The target is a bacterial Lcl C-terminal domain-containing protein.

Target sequence: MWAKTDTMNDMGKWVNYMESLDYIRELNDKKFANHDNWRLPSKDELSTFYDESFANTDKFGKRVHIAGCFPSGCGLSMVAQLISGRPRTWVLSLRDGQFSQPDGLWTIAESARAVRTINK

Starting minibinder sequence: SNYQRKRGNDYATIEYMEMNGHVIVSVTLKDGTRYWVIFDKKERVAFLVTKDANGKPSVEQVELPVEPNDTDEQIVEKIEQFYIDRGILKQ

Backbone model:
């Protein structure tokens, strides 16, 4: 289950990885949408969120390829969970579907969208 | 499940969470200095991420005496002791 909004929708600013952790903690503390099991997505989960056939618009009116049912005005990117054993994260571009592994956790300027595992 | 706690005193706020197989304990000092220790339970490595009062970043790999059978709470206690040993938290 994907959160309806991202950090750009909710905060109006770019975030680094550490600020994305604070964001997830806040969602869980307030039980956003009546849930307290929000987390960062895996790289594989991010791959399912992007599709070149999807059409939406980011904060600046640029085309992003997420489903149209999500609110417009999102960020251009999504951070993933940490790469196993490394102080780095994958970043997905919502413009072109490319992954990058930027150097640094908190010198980056990205967006985050929470996901949760649906309990059986 | 997500497990998180927060506590504070007159000089620091301590927060921890478990997310994506990582135990994360953060410390925020009154002067705005922030620390994160991130322990990867799968790879059994830990990182200290620091933002000093001037905003200068650092990341270093650190050693924690985590045993294979430690619970998340025991890992948090060991991270708190790491902070004490570094002089970041008081005993």
């Amino acid at each position: 289950m994907w959160a309806k909004t991202d950090t750009m929708n909710d905060m109006g600013k770019w975030v680094n990885y550490m600020e994305s952790l604070d964001y997830i903690r806040e969602l869980n503390d307030k039980k956003f949408a009546n849930h307290d099991n929000w987390r960062l997505p895996s790289k594989d989960e991010l791959s399912t969120f992007y599709d070149e056939s999807f059409a939406n618009t980011d904060k600046f009116g640029k085309r992003v390829h997420i489903a149209g049912c999500f609110p417009s005005g999102c960020g251009l990117s999504m951070v993933a969970q940490l790469i196993s054993g490394r102080p780095r994260t994958w970043v997905l571009s919502l413009r072109d579907g490319q992954f990058s592994q930027p150097d640094g956790l908190w010198t980056i300027a990205e967006s985050a969208r929470a996901v949760r595992t649906i309990n059986k | 499940s997500n497990y998180q706690r927060k506590r504070g005193n007159d000089y620091a706020t301590i927060e921890y969470m478990e997310m994506n197989g990582h135990v994360i304990v953060s410390v925020t000092l009154k002067d705005g200095t922030r620390y994160w220790v991130i322990f990867d339970k799968k790879e059994r490595v830990a990182f200290l991420v620091t933002k000093d009062a001037n905003g200068k970043p650092s990341v270093e790999q650190v050693e924690l005496p985590v045993e294979p059978n430690d619970t998340d709470e025991q890992i948090v206690e060991k991270i708190e002791q790491f902070y004490i040993d570094r002089g970041i938290l008081k005993q």

All structures and all gains or losses in binding described here were computed, and none was checked by experiment.

## Design 1: F47→H

The substitution F47→H left predicted affinity about level with the starting design, the initial template. On binder strand 5, phenylalanine had rested against the target loop residues G85, R86 and P87. The smaller, more polar histidine still met R86 and P87, which may have been enough. The template kept F47.

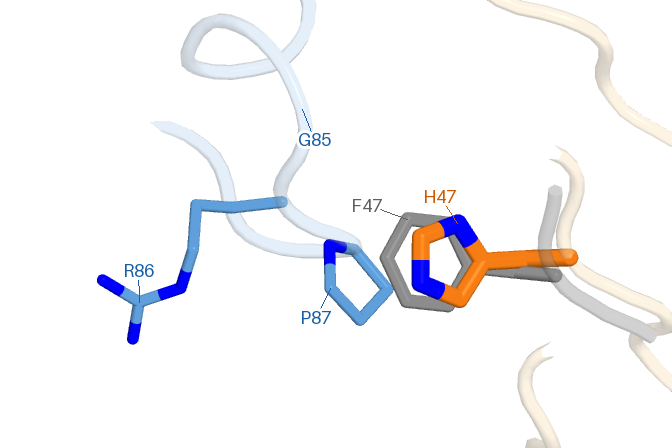
F47→H beside target G85, R86 and P87, with the old side chain gray, the new one orange and target residues blue. The close-ups each come from a single predicted structure, whose polar contacts are dashed; some don't hold up in repeat predictions, and the text doesn't count them.

## Design 2: I38→D

With I38→D, the design underperformed the template in silico by a wide margin. Isoleucine on binder strand 4 had packed against target L82, whereas aspartate only grazed L82 and Y17. Binder E43 also lost its hydrogen bond to target S84. Replacing a hydrophobic contact with a charge that prefers water was the likely cost, and I38 stayed.

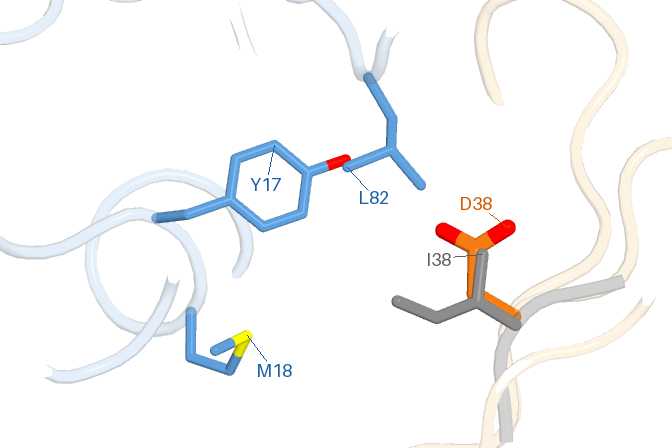
I38→D with target Y17, M18 and L82.

## Design 3: F39→Y

Predicted affinity was essentially unchanged by F39→Y. Neither ring made lasting contact with the target, so the added hydroxyl presumably had nothing there to engage. Neighboring side chains on a strand point in opposite directions, which may explain why binder position 38 reached the target and 39 did not. The substitution was not kept.

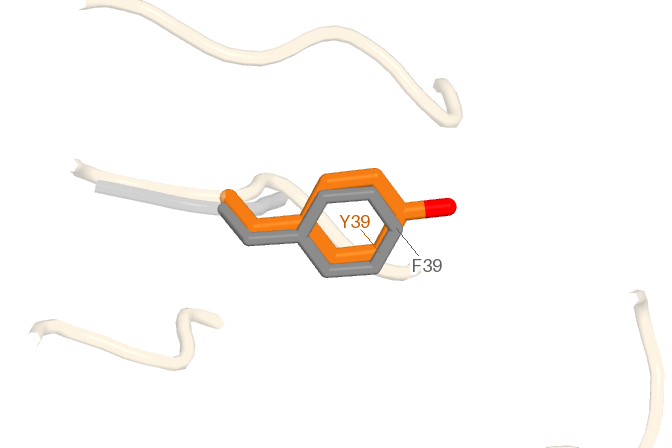
F39→Y, with no target residue near enough to be drawn.

## Design 4: Q4→Y and K56→S

Combining Q4→Y with K56→S gave lower predicted affinity. Glutamine on binder strand 1 had packed on target R25 and hydrogen-bonded to the R25 backbone and to D29. Tyrosine retained only the packing. Binder position 56 stayed clear of the target with either residue, so the contacts pointed to Q4→Y, although this pair alone could not establish that. Both were dropped.

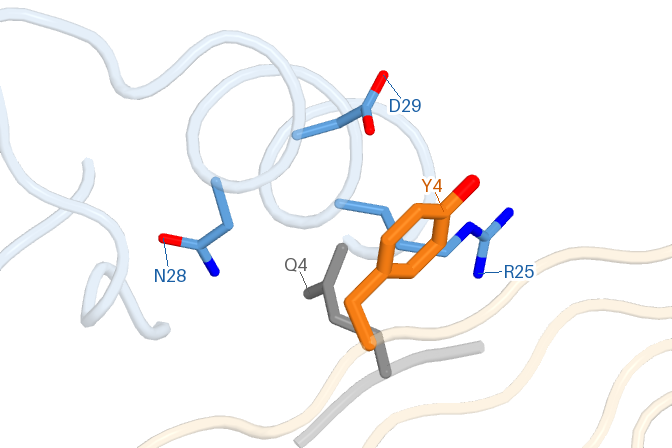
Q4→Y with target R25, N28 and D29.

## Design 5: E15→D and I38→V

The design carrying E15→D and I38→V underperformed in silico. Each substitution shortened a side chain by a carbon. Aspartate on binder strand 2 preserved the salt bridge to target R25, but valine scarcely reached target L82. Binder Q4 also lost its hold on target R25 and D29. Looser packing and lost hydrogen bonds could each have contributed, and neither substitution was retained.

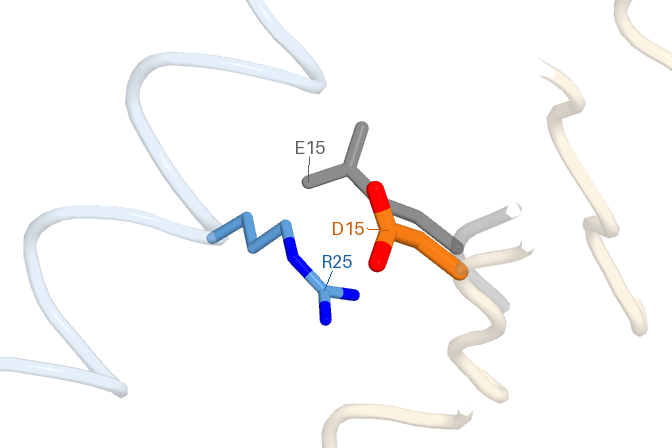
E15→D with target R25.

## Design 6: F47→L

F47→L performed on a par with the template in silico. Of the target loop residues that phenylalanine had covered, leucine packed only on P87. Elsewhere, binder Q4 gained contact with target N28, while binder E43 lost its hydrogen bond to target S84. An aromatic ring therefore seemed dispensable at position 47, but the template remained as it was.

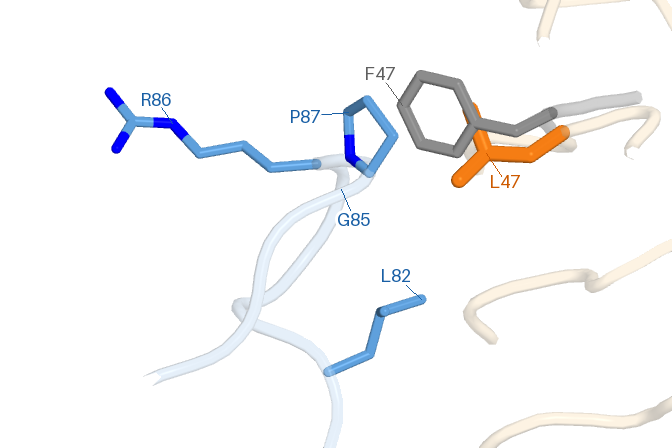
F47→L with target L82, G85, R86 and P87.

## Design 7: E15→R and M19→E

Predicted affinity fell with E15→R and M19→E. Arginine turned the salt bridge with target R25 into a meeting of positive charges. Methionine on binder strand 2 had nestled against target L21, I24, R39 and L40. Glutamate kept L21 but shifted toward Q81, hydrogen-bonding to Y17 and the L82 backbone. Binder Q4 lost its hydrogen bonds as well. The new polar contacts apparently could not offset the repulsion and lost packing, though the separate effects were unknown. Both substitutions were discarded.

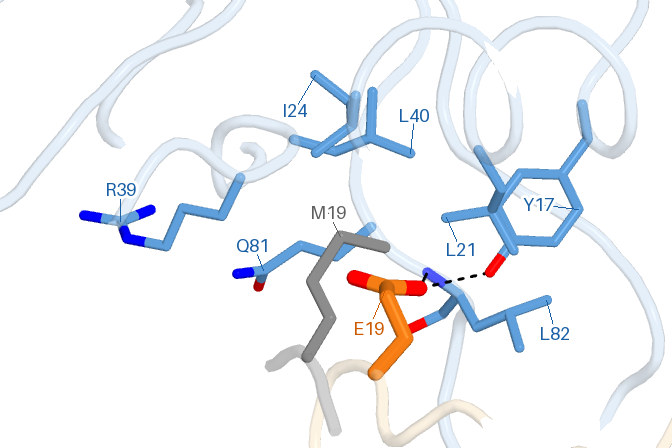
M19→E with target Y17, L21, I24, R39, L40, Q81 and L82.

## Design 8: Q4→Y

On its own, Q4→Y underperformed the template in silico. This time tyrosine made no stable contact with the target, forfeiting glutamine's interactions with R25 and D29. The substitution was thus sufficient for a predicted loss without K56→S. A slender, flexible amide probably suited this polar stretch of target helix better than a rigid ring, and Q4 stayed.

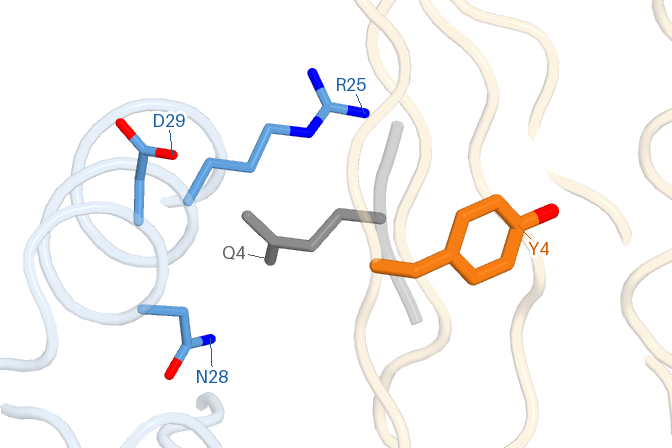
Q4→Y with target R25, N28 and D29.

## Design 9: W36→I

W36→I made little difference to predicted affinity. Like tryptophan, isoleucine on binder strand 4 packed against target M18, suggesting that a smaller hydrophobic group could serve. Binder M19 and N20 lost packing on target I24 and R39, respectively, with no evident penalty. The template kept W36.

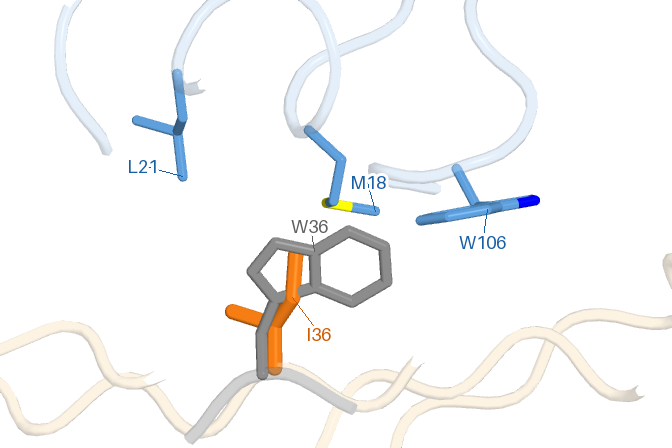
W36→I with target M18, L21 and W106.

## Design 10: V59→W

Predicted affinity was lower with V59→W. Both residues on binder strand 6 packed on target P87, so the extra bulk brought no new partner. Farther away, binder Q4 lost its hydrogen bonds to target R25 and D29. The large ring may have shifted how the binder sat on the target, and V59 was retained.

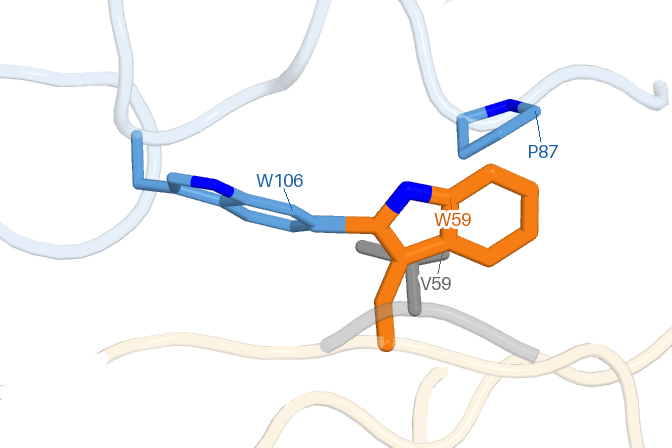
V59→W with target P87 and W106.

## Design 11: N20→Q and K56→M

Together, N20→Q and K56→M underperformed in silico. In its binder loop, glutamine reproduced asparagine's packing on target R39 and Q81 and its hydrogen bonds to Q81 and the L40 backbone. Position 56 again lacked a steady partner. Only the packing of binder M19 on target I24 disappeared, as it had harmlessly in design 9, so the contacts did not explain the result. Neither substitution was kept.

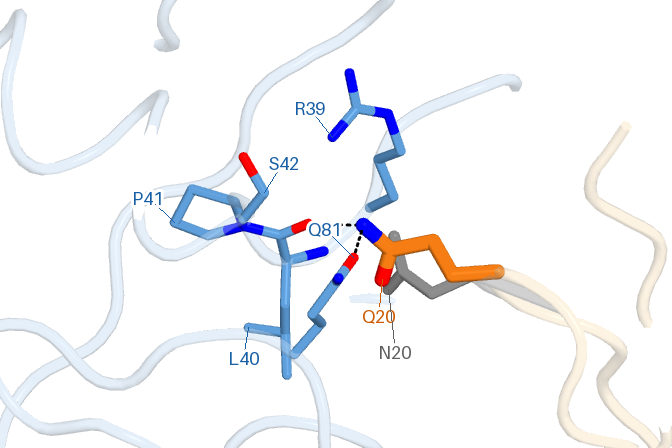
N20→Q with target R39, L40, P41, S42 and Q81.

## Design 12: F47→W and S58→T

The design with F47→W and S58→T outperformed the template in silico. Tryptophan lay against target G85, R86 and P87, as phenylalanine had. On binder strand 6, serine had brushed target W106, while threonine made no lasting contact. The broader ring may have covered the loop more fully, or β-branched threonine may have steadied the strand, but neither was tested alone. This design became the template.

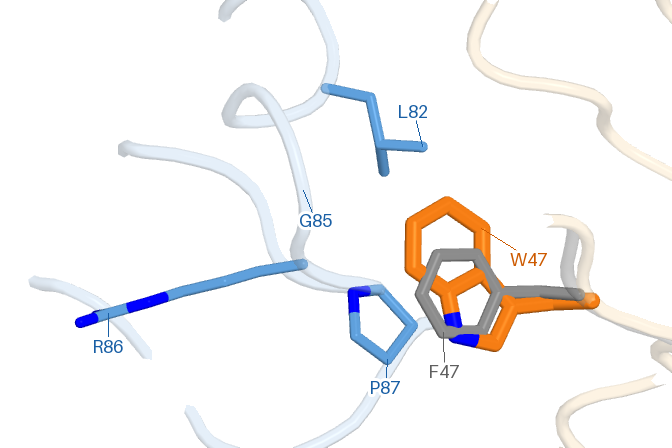
F47→W with target L82, G85, R86 and P87.

## Design 13: P57→K

Adding P57→K raised predicted affinity. Proline on binder strand 6 had packed on target W106 and T107, and lysine kept only W106. Elsewhere, the backbones of binder R5 and Y16 gained hydrogen bonds to target R25, and binder R34 moved away from that like charge, although binder E15 approached the acidic target D22. Lysine can lie along an aromatic ring, and removing proline may have let the sheet settle better. K57 joined W47 and T58 in the template.

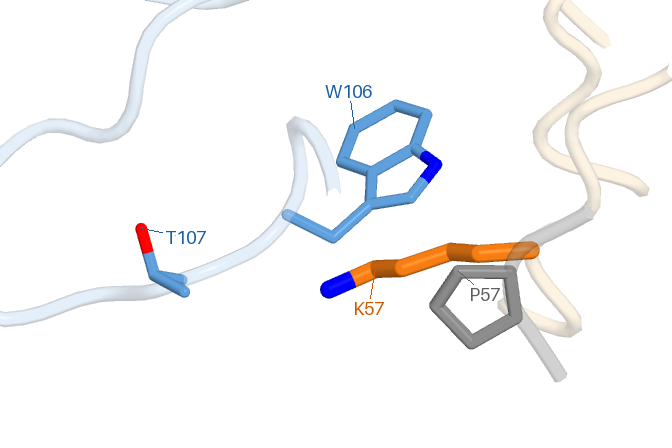
P57→K with target W106 and T107.

## Design 14: N2→A

N2→A roughly matched the template in silico. Near the binder's N-terminus, asparagine had packed on target N37 and hydrogen-bonded to the W38 backbone. Alanine kept the packing alone, so that hydrogen bond appeared to contribute little. The template retained N2.

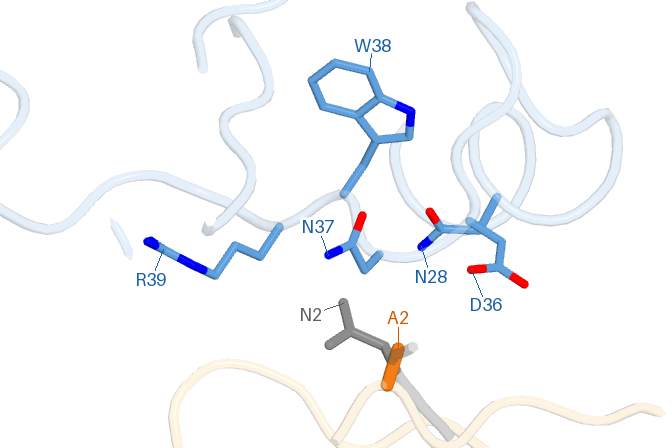
N2→A with target N28, D36, N37, W38 and R39.

## Design 15: N2→D and V45→Y

Predicted affinity was far lower with N2→D and V45→Y. Aspartate lost steady contact with target N37 and W38, while tyrosine on binder strand 5 packed on target G85 as valine had. Since alanine had been tolerated at position 2, the missing hydrogen bond was an unlikely explanation. A negative charge near target D36 or crowding by tyrosine might have been responsible. Both substitutions were left out.

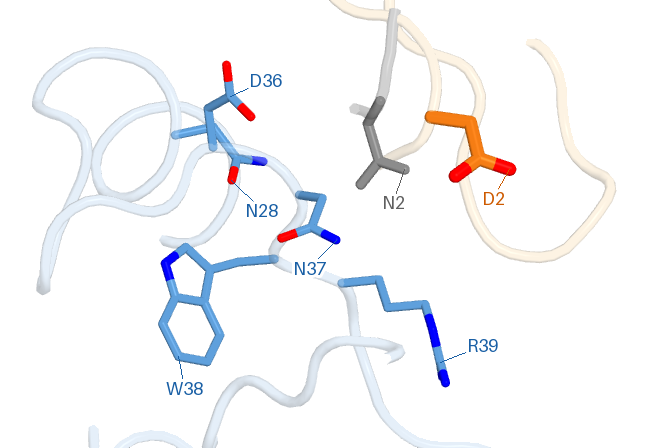
N2→D with target N28, D36, N37, W38 and R39.

## Design 16: E43→H and T58→F

The pairing of E43→H and T58→F underperformed in silico. Histidine in the binder loop preserved glutamate's hydrogen bond to target S84 and its packing on S84 and G85. Threonine had only skimmed target W106 in this template, and phenylalanine formed a backbone hydrogen bond to it. These contacts gave no clear reason for the decline, and the template was unchanged.

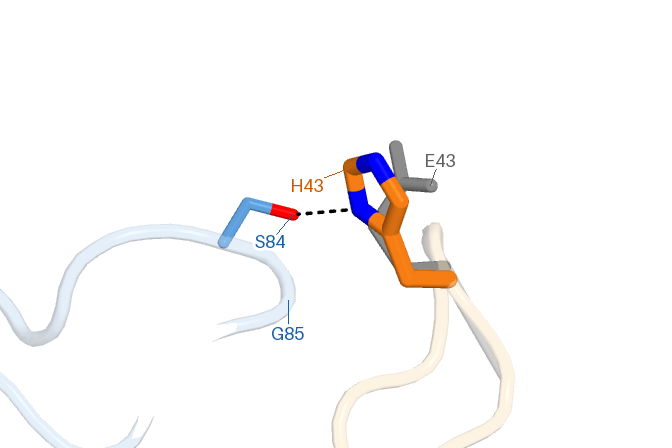
E43→H with target S84 and G85.

## Design 17: Y16→H and V49→F

With Y16→H and V49→F, predicted affinity held about steady. Phenylalanine on binder strand 5 extended valine's packing on target M18 and W106 to L105. However, the backbone hydrogen bonds from binder positions 5 and 16 to target R25 vanished, as did the contact of binder V59 with target P87. Gains and losses may have canceled, and neither substitution was adopted.

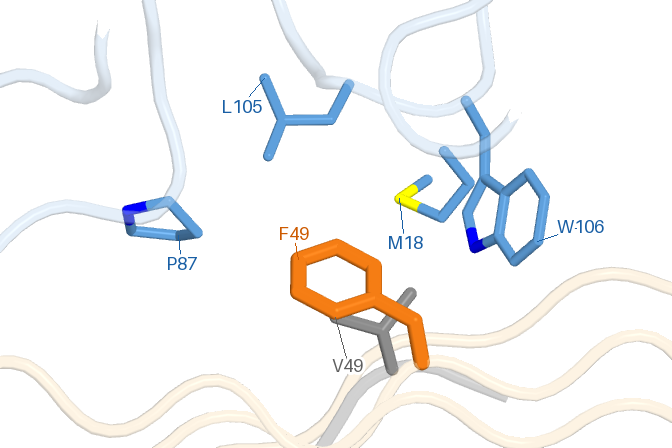
V49→F with target M18, P87, L105 and W106.

## The resulting binder

Design 13 was the best overall. With F47→W, P57→K and S58→T, it far outperformed the starting design in silico, and its interface was modelled with confidence.

Final sequence: SNYQRKRGNDYATIEYMEMNGHVIVSVTLKDGTRYWVIFDKKERVAWLVTKDANGKKTVEQVELPVEPNDTDEQIVEKIEQFYIDRGILKQ

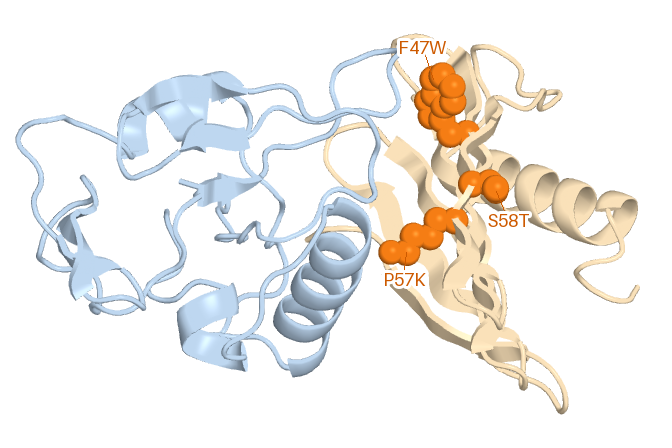
The final complex, with the target pale blue, the binder pale orange and side chains that differ from the start as orange spheres.

## What the predictions favored

Along the target helix bearing R25 and D29, the predictions favored polar partners: a hydrogen-bonding glutamine at binder position 4, glutamate at 15 opposite target R25, and R34 opposite target D22. Binder N20 supplied hydrogen bonds to target L40 and Q81, and binder D40 and E43 to target G85 and S84.

The hydrophobic surface called for nonpolar side chains, with binder I38 on target L82, binder M19 on target I24 and L40, and binder W36 and V49 on target M18. The best design also placed W47 against target R86 and P87, with T58 alongside K57, which lay on target W106. Binder positions 36 and 47 accepted smaller residues, and position 2 accepted alanine.

The clearest things to avoid, by these predictions, were aspartate at binder position 38, tyrosine at 4 and tryptophan at 59. Charge reversal at 15, acids at 2 or 19, and tyrosine at 45 were also suspect, though each had appeared only alongside another substitution.